Side-chain swaps in a minibinder against a Vulcanisaeta hydrolase

The surface that the binder covers consists of an exposed beta strand and a neighbouring, largely hydrophobic patch on an alpha/beta fold hydrolase from Vulcanisaeta. All structures and changes in binding described here are computed, not measured.

The target sequence is: MSENRITVNGRSVRYLVHGEGKPMVMVHGFSFSADDWINCCGNNFEGLKIYAIDMPYGPKSRSDHFMPRNDDDYANHLYAIVKALNIENPILIGGASLGGETVLRYLALNYPATAGIVVGPVRVPSINLSRIKVPVMGIWG

The 93-residue minibinder starts as: GFRAKILKQSPNIKLEVEVVKSDDEDLPVWLKFKFNNKKISEKTKEKLKLKLMKAFAKAVMTGKPVTAKLKNEDSDDDDDVAEVEIDLSDVNL

Predicted starting complex, target first:
């Protein structure tokens, strides 16, 4: 496992990379970090290069933190990270809980991705899902 | 469009597929897991969620239907398996 850092709009972002192939971007929920995605799932996506991002929230993330000024701030930050990593179009973008909300807002803003996966996303009624133009699978339970 | 079809249910692995069909067929699709808590550990639930994610990812990458077999590994009953087909073949990816 390699620890990587990149600066995005003056903020240090930690991320982990695992595997080879088409890019898959994954973001954690409030109580987790990039490490939890790699530990759970890193070996299960053949043909995918997984970028697990430490988001600017939660006690485990080792990225610079910030409080959102609007509901889209974390989604806009995620897109800025995707661009900084030179990922033109993630084939998959996924997230859990708060990260699931972030992914849905990212997709509702029509930022690039082929498809989305959200696990127990929060605040879904506050998101304009009609703007999403790509397939998304949601998983609860 | 995006389709998810329950091929087999089991007593302890219950899936609900919620499909929102639209004129442009790009709207989100939700899957819900329901488990019998006495027979399915949190570790097994996480494995089943991962199998669904893997199947969806494969369907996206190939554009072909993928079947996920969701076996309750906490059970000795070989029939405690749910099956779902994920089909993105009609989606413009």
């Amino acid at each position: 496992m390699s620890e990587n850092r990149i600066t995005v709009n003056g903020r240090s972002v930690r991320y982990l990379v695992h595997g080879e192939g088409k890019p898959m971007v994954m973001v954690h929920g409030f109580s987790f970090s990039a490490d939890d995605w790699i530990n759970c799932c890193g070996n299960n996506f053949e043909g995918l290069k997984i970028y697990a991002i430490d988001m600017p929230y939660g006690p485990k993330s080792r990225s610079d933190h910030f409080m959102p000024r609007n509901d889209d701030d974390y989604a806009n930050h995620l897109y800025a990270i995707v661009k900084a990593l030179n990922i033109e179009n993630p084939i998959l973008i996924g997230g859990a809980s708060l990260g699931g909300e972030t992914v849905l807002r990212y997709l509702a803003l029509n930022y690039p991705a082929t498809a989305g996966i959200v696990v127990g996303p929060v605040r879904v009624p506050s998101i304009n899902l009609s703007r999403i133009k790509v397939p998304v699978m949601g998983i609860w339970g | 469009g995006f389709r998810a079809k329950i091929l087999k249910q089991s007593p302890n692995i219950k899936l609900e597929v919620e499909v929102v069909k639209s004129d442009d067929e790009d709207l989100p699709v939700w899957l819900k897991f329901k488990f019998n808590n006495k027979k399915i550990s949190e570790k097994t639930k996480e494995k089943l969620k991962l199998k669904l994610m893997k199947a969806f990812a494969k369907a996206v990458m190939t554009g072909k239907p993928v079947t996920a077999k969701l076996k309750n590994e906490d059970s000795d009953d070989d029939d405690d398996v749910a099956e779902v087909e994920i089909d993105l073949s009609d989606v413009n990816l």

The binder's third strand pairs with target V136 to W140 through backbone hydrogen bonds, while its first helix lies across target F45, I91, L92 and I117. Each mutant carries one or more swaps in the template, the best design so far, and is compared with it.

Mutant W30F is classed as affinity-neutral in the prediction. On the binder's pairing strand, tryptophan rests against target L104, V118, L129, G138 and W140. Phenylalanine keeps most of these neighbours, exchanging V118 for V136, so a smaller aromatic ring appears adequate in this hydrophobic site. The template keeps W30.

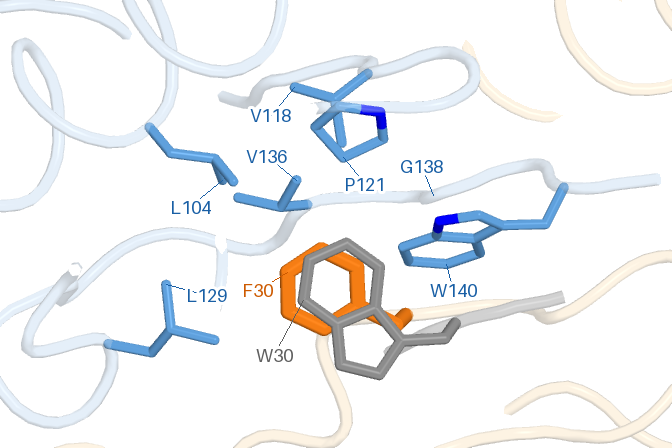
W30F, with the old side chain in gray, the new one in orange, and target residues including L104, V118, L129 and W140 in blue. Only one of the repeated predictions is pictured each time, with dashes for its possible hydrogen bonds; some don't hold up in repeat predictions, and the text doesn't count them.

In the modelled complex, F2H binds about as favorably as the template. The binder's loop residue F2 leans on target P135, whereas the more polar histidine finds no lasting partner. Binder L88 also leaves P135, while binder P28 picks up target K133 and binder K54 reaches target N44 and F45. These gains may offset the losses, and the swap is not retained.

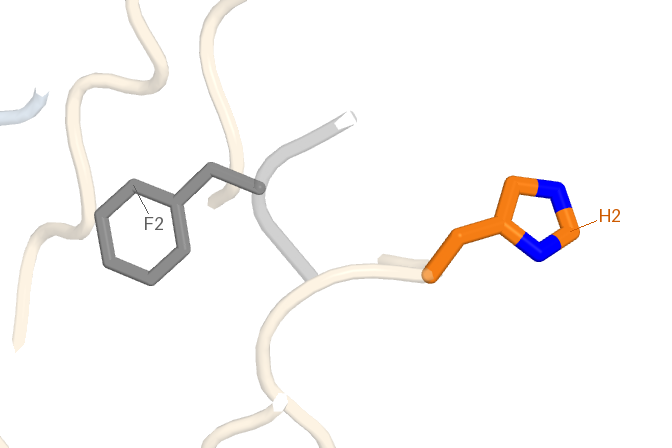
F2H, with the old binder laid onto the new pose and no target residue near enough to draw.

What D26E does, in essence, is leave predicted binding as it was. Aspartate on the binder's third strand lies against target K133, but the longer glutamate, despite its equal charge, makes no stable contact. The interaction seems dispensable, and D26 stays.

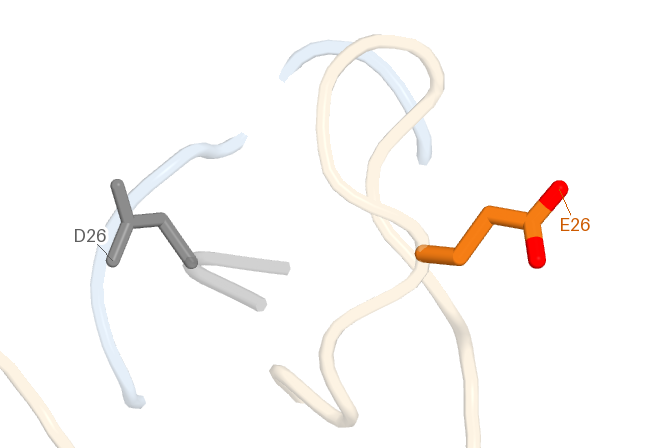
D26E, with the old binder superposed on the new pose and no target residue within drawing range.

Mutant F2N also falls in the predicted affinity-neutral class. Like histidine, asparagine gives up target P135. Binder L52, V60 and L88 lose contacts too, while binder M53 gains target M137. Two polar replacements now suggest that the ring at position 2 contributes little, and the template is unchanged.

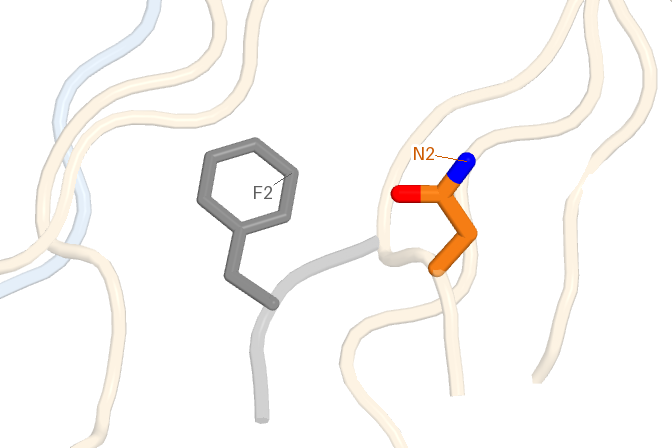
F2N, shown by overlaying the old binder on the new pose, with no target residue close enough to appear.

In the computed complex, L31I binds more favorably than the template. Both residues sit on the pairing strand, touch target M137 and form a backbone hydrogen bond with target G138. The mutant adds a backbone bond to target W140, and binder F2 now reaches target V136 and M137. Beta-branched isoleucine suits strands and may help settle the pairing in this design, although a backbone bond need not depend on that side chain. The mutant becomes the template.

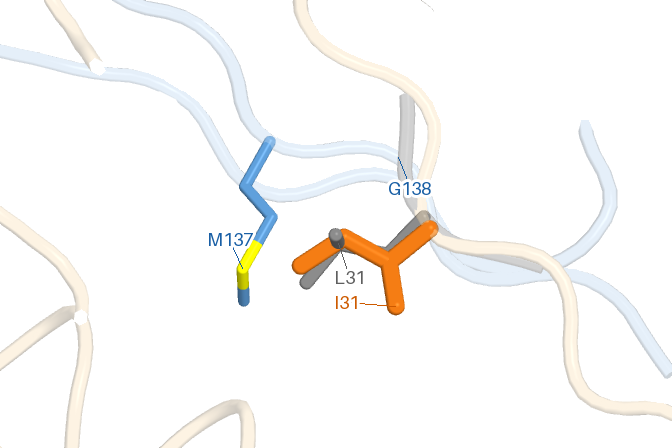
L31I beside target M137 and G138.

The effect of D23G+P28I is to boost predicted binding. On the third strand, proline only grazes target L129 and V136, whereas isoleucine packs against both and against I132. In the preceding binder loop, aspartate has no lasting contact and glycine merely brushes target S130. Nearby, binder S22 gains hydrogen bonds to the backbone of target L129, S130 and I132. Fuller hydrophobic packing, with a residue better suited to a strand than proline, is a plausible cause, but the swaps arrive together and neither can take sole credit. Both enter the template.

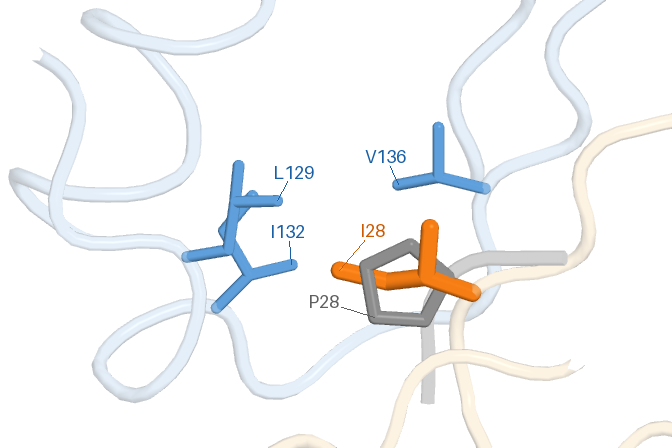
P28I against target L129, I132 and V136.

For mutant L52N+M53Q, the predicted classification is affinity-neutral. Both swaps put polar amides on the binder's first helix. N52 barely reaches target M137 and I139, which leucine packs against, while Q53 keeps target F45 and I117 and trades W37 for I139. Binder I86 newly meets M137, perhaps compensating in part. Neither swap is kept.

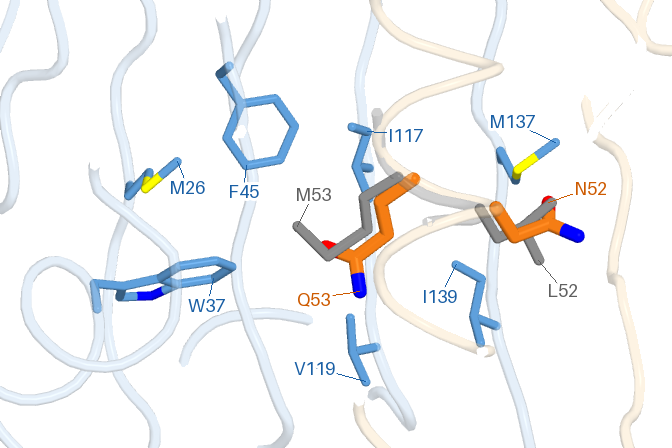
L52N+M53Q among target residues including W37, F45, I117, M137 and I139.

When modelled with the target, F35Y+L50H binds about as well as the template. Binder position 35, on the third strand, hardly touches target G141 with either ring. On the helix, histidine keeps target C41 and exchanges F45 for C40, and binder K54 also loses F45. These positions seem to tolerate added polarity, and the template stands.

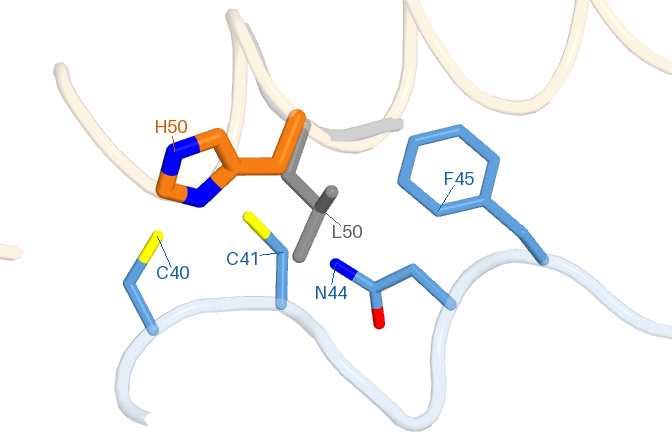
L50H near target C40, C41, N44 and F45.

What L27F+V91W does is reduce predicted binding. Binder L27, on the third strand, packs along target K133, V134 and P135. Phenylalanine shifts from P135 toward I132 while keeping the backbone bond to target V136. In a binder loop, V91 touches only target P135, but tryptophan spreads onto K133 and V134. Two enlarged side chains may crowd the same target loop, although the contacts alone do not explain the loss or assign it to either swap. Both are discarded.

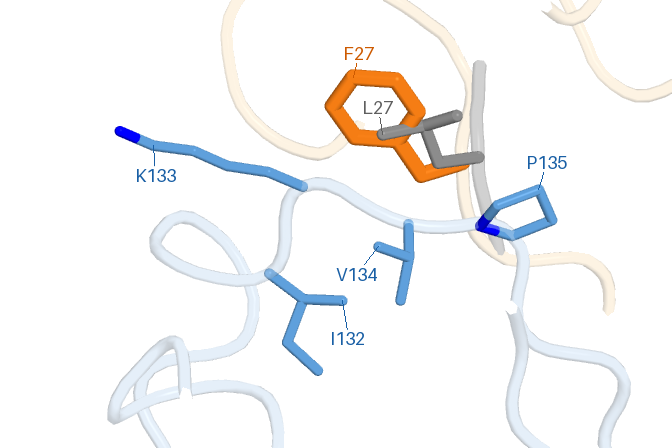
L27F alongside target I132, K133, V134 and P135.

Mutant I31L, which restores the original leucine, is computed to be affinity-neutral. Leucine retains the packing on target M137 and the backbone bonds to both G138 and W140. The earlier advantage of isoleucine therefore seems to depend on the surrounding design, and the W140 bond does not require it. I31 remains in the template.

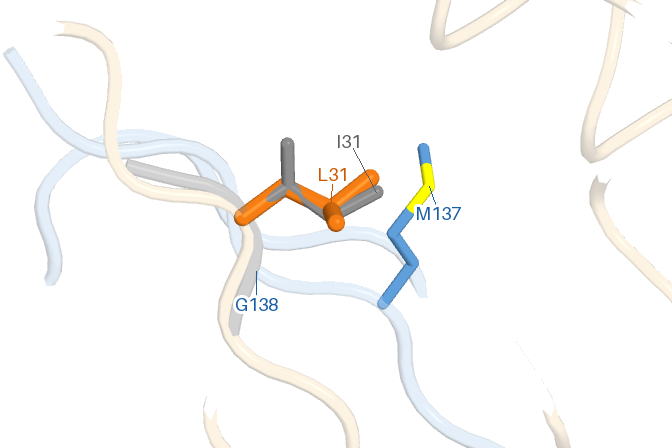
I31L next to target M137 and G138.

In the model, L52N on its own binds about as favorably as the template. Asparagine on the helix keeps target I139 but loses M137, while neighbouring binder M53 extends to target V119 and I139. As in the double mutant, nearby residues may make up for the lost leucine. The swap is not adopted.

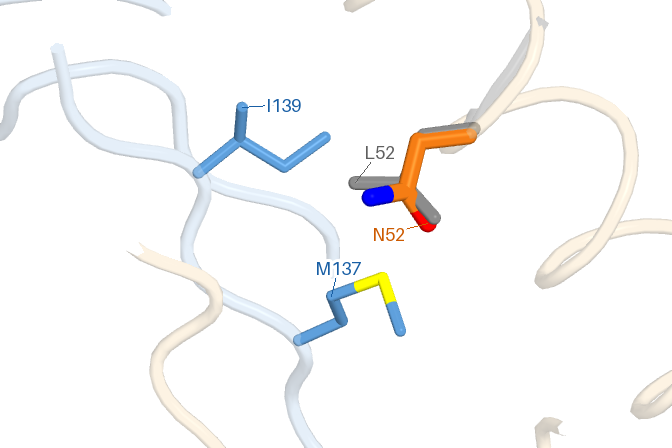
L52N facing target M137 and I139.

Essentially, L27A leaves predicted binding where it was. Alanine gives up the packing on target K133 to P135 but preserves the backbone bond to V136. Binder S22 loses its hydrogen bonds, while binder K21 bonds to the backbone of target S130 and I132, and binder D26 meets K133. The backbone at position 27 thus appears more important than a large side chain. The template retains L27.

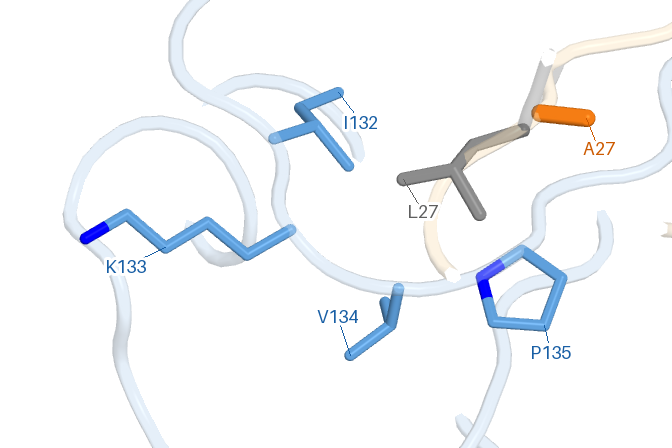
L27A with target I132, K133, V134 and P135.

The prediction places mutant A57E in the affinity-neutral class. Alanine on the binder helix scarcely reaches target L48 and L92. Glutamate contacts both, along with F45, but binder V60 loses L92. That loss, or the cost of a charge beside hydrophobic residues, may cancel the added packing. A57 stays.

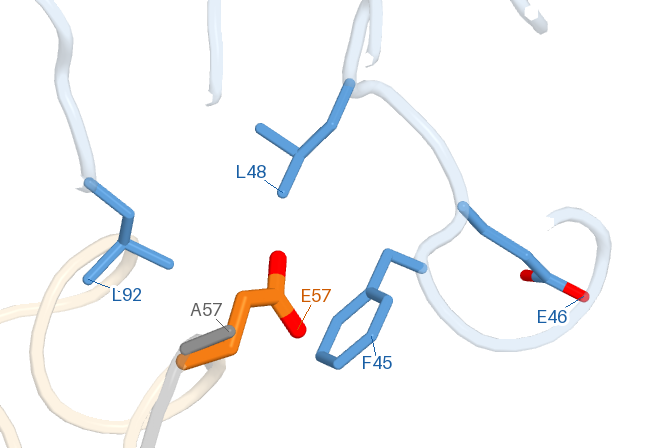
A57E amid target F45, E46, L48 and L92.

Modelled against the target, A57L likewise binds about as well as the template. Leucine packs on target F45 and L48, and binder V60 again loses L92. Since an uncharged side chain fares no better, charge alone is an unlikely explanation, and extra bulk here may simply trade one contact for another. The template is unaltered.

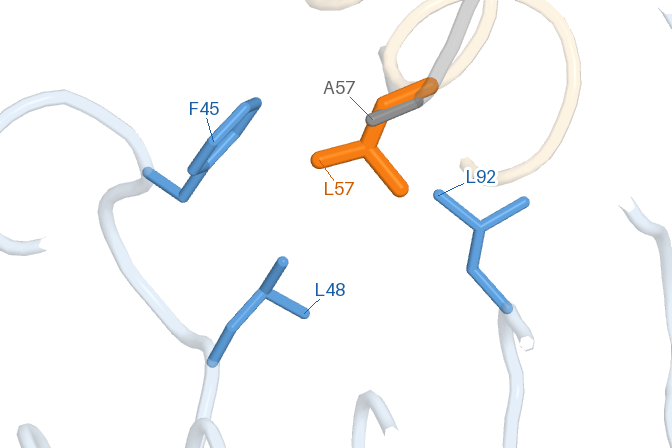
A57L beside target F45, L48 and L92.

What S22D amounts to is no appreciable change in predicted binding. Serine, on the binder's second strand, hydrogen-bonds to the backbone of target L129, S130 and I132. Aspartate has no hydroxyl to donate and only rests against S130. These bonds appear to add little, and the swap is not carried forward.

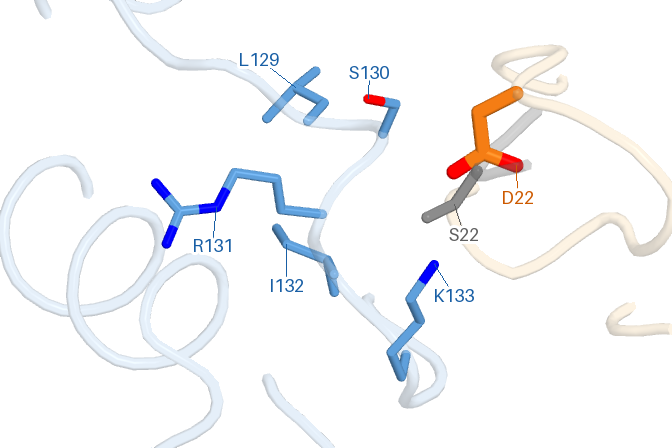
S22D near target L129, S130, R131, I132 and K133.

Mutant G23Q+V29Q is rated affinity-neutral by the prediction. Glutamine at binder loop position 23 makes no persistent contact, and the bonds from binder S22 disappear. On the pairing strand, Q29 keeps the backbone bonds that valine makes to target V136 and G138, as expected of an interaction through the main chain. Neither swap is retained. Since glycine proves replaceable here, P28I seems the likelier source of the earlier joint gain, though it is never tested alone.

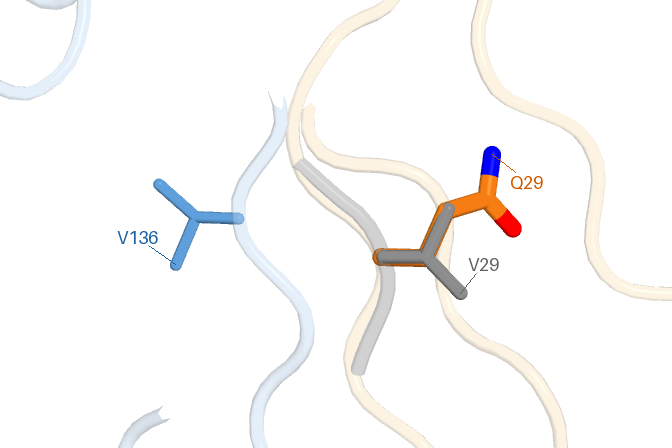
V29Q beside target V136.

The best design overall is L31I+D23G+P28I, which is predicted to bind far better than the starting design.

Its sequence is: GFRAKILKQSPNIKLEVEVVKSGDEDLIVWIKFKFNNKKISEKTKEKLKLKLMKAFAKAVMTGKPVTAKLKNEDSDDDDDVAEVEIDLSDVNL

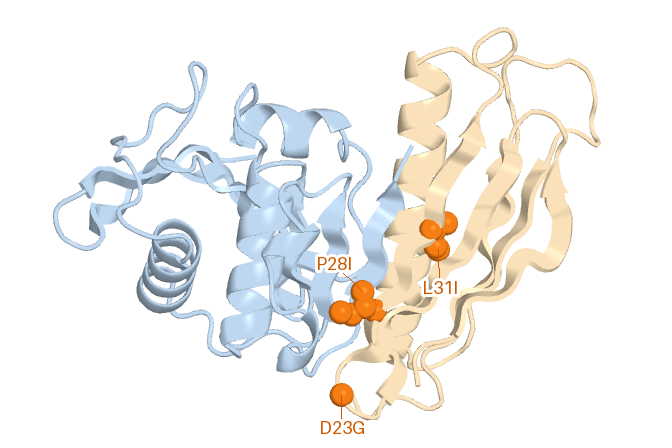
The whole final complex, with the target in pale blue, the binder in pale orange and side chains that differ from the start as orange spheres.

The predictions favor a binder that extends the target's sheet, with the backbone of binder positions 27, 29, 31 and 33 bonding to target V136, G138 and W140. Along this strand they favor a branched hydrophobic residue at 28 against target L129, I132 and V136, either tryptophan or phenylalanine at 30, and isoleucine or, in the improved design, leucine at 31 against target M137. On the helix, binder F56, V60 and M61 cover the hydrophobic patch around target I91, L92 and I117, although no swap tests their importance.

Binder positions 2, 22, 23, 26, 29, 50, 52 and 53 accept the polar replacements tried, and enlarging position 57 brings no predicted gain. The models argue against restoring D23 and P28 together, and against placing bulky aromatics at both 27 and 91, beside the target loop from K133 to P135.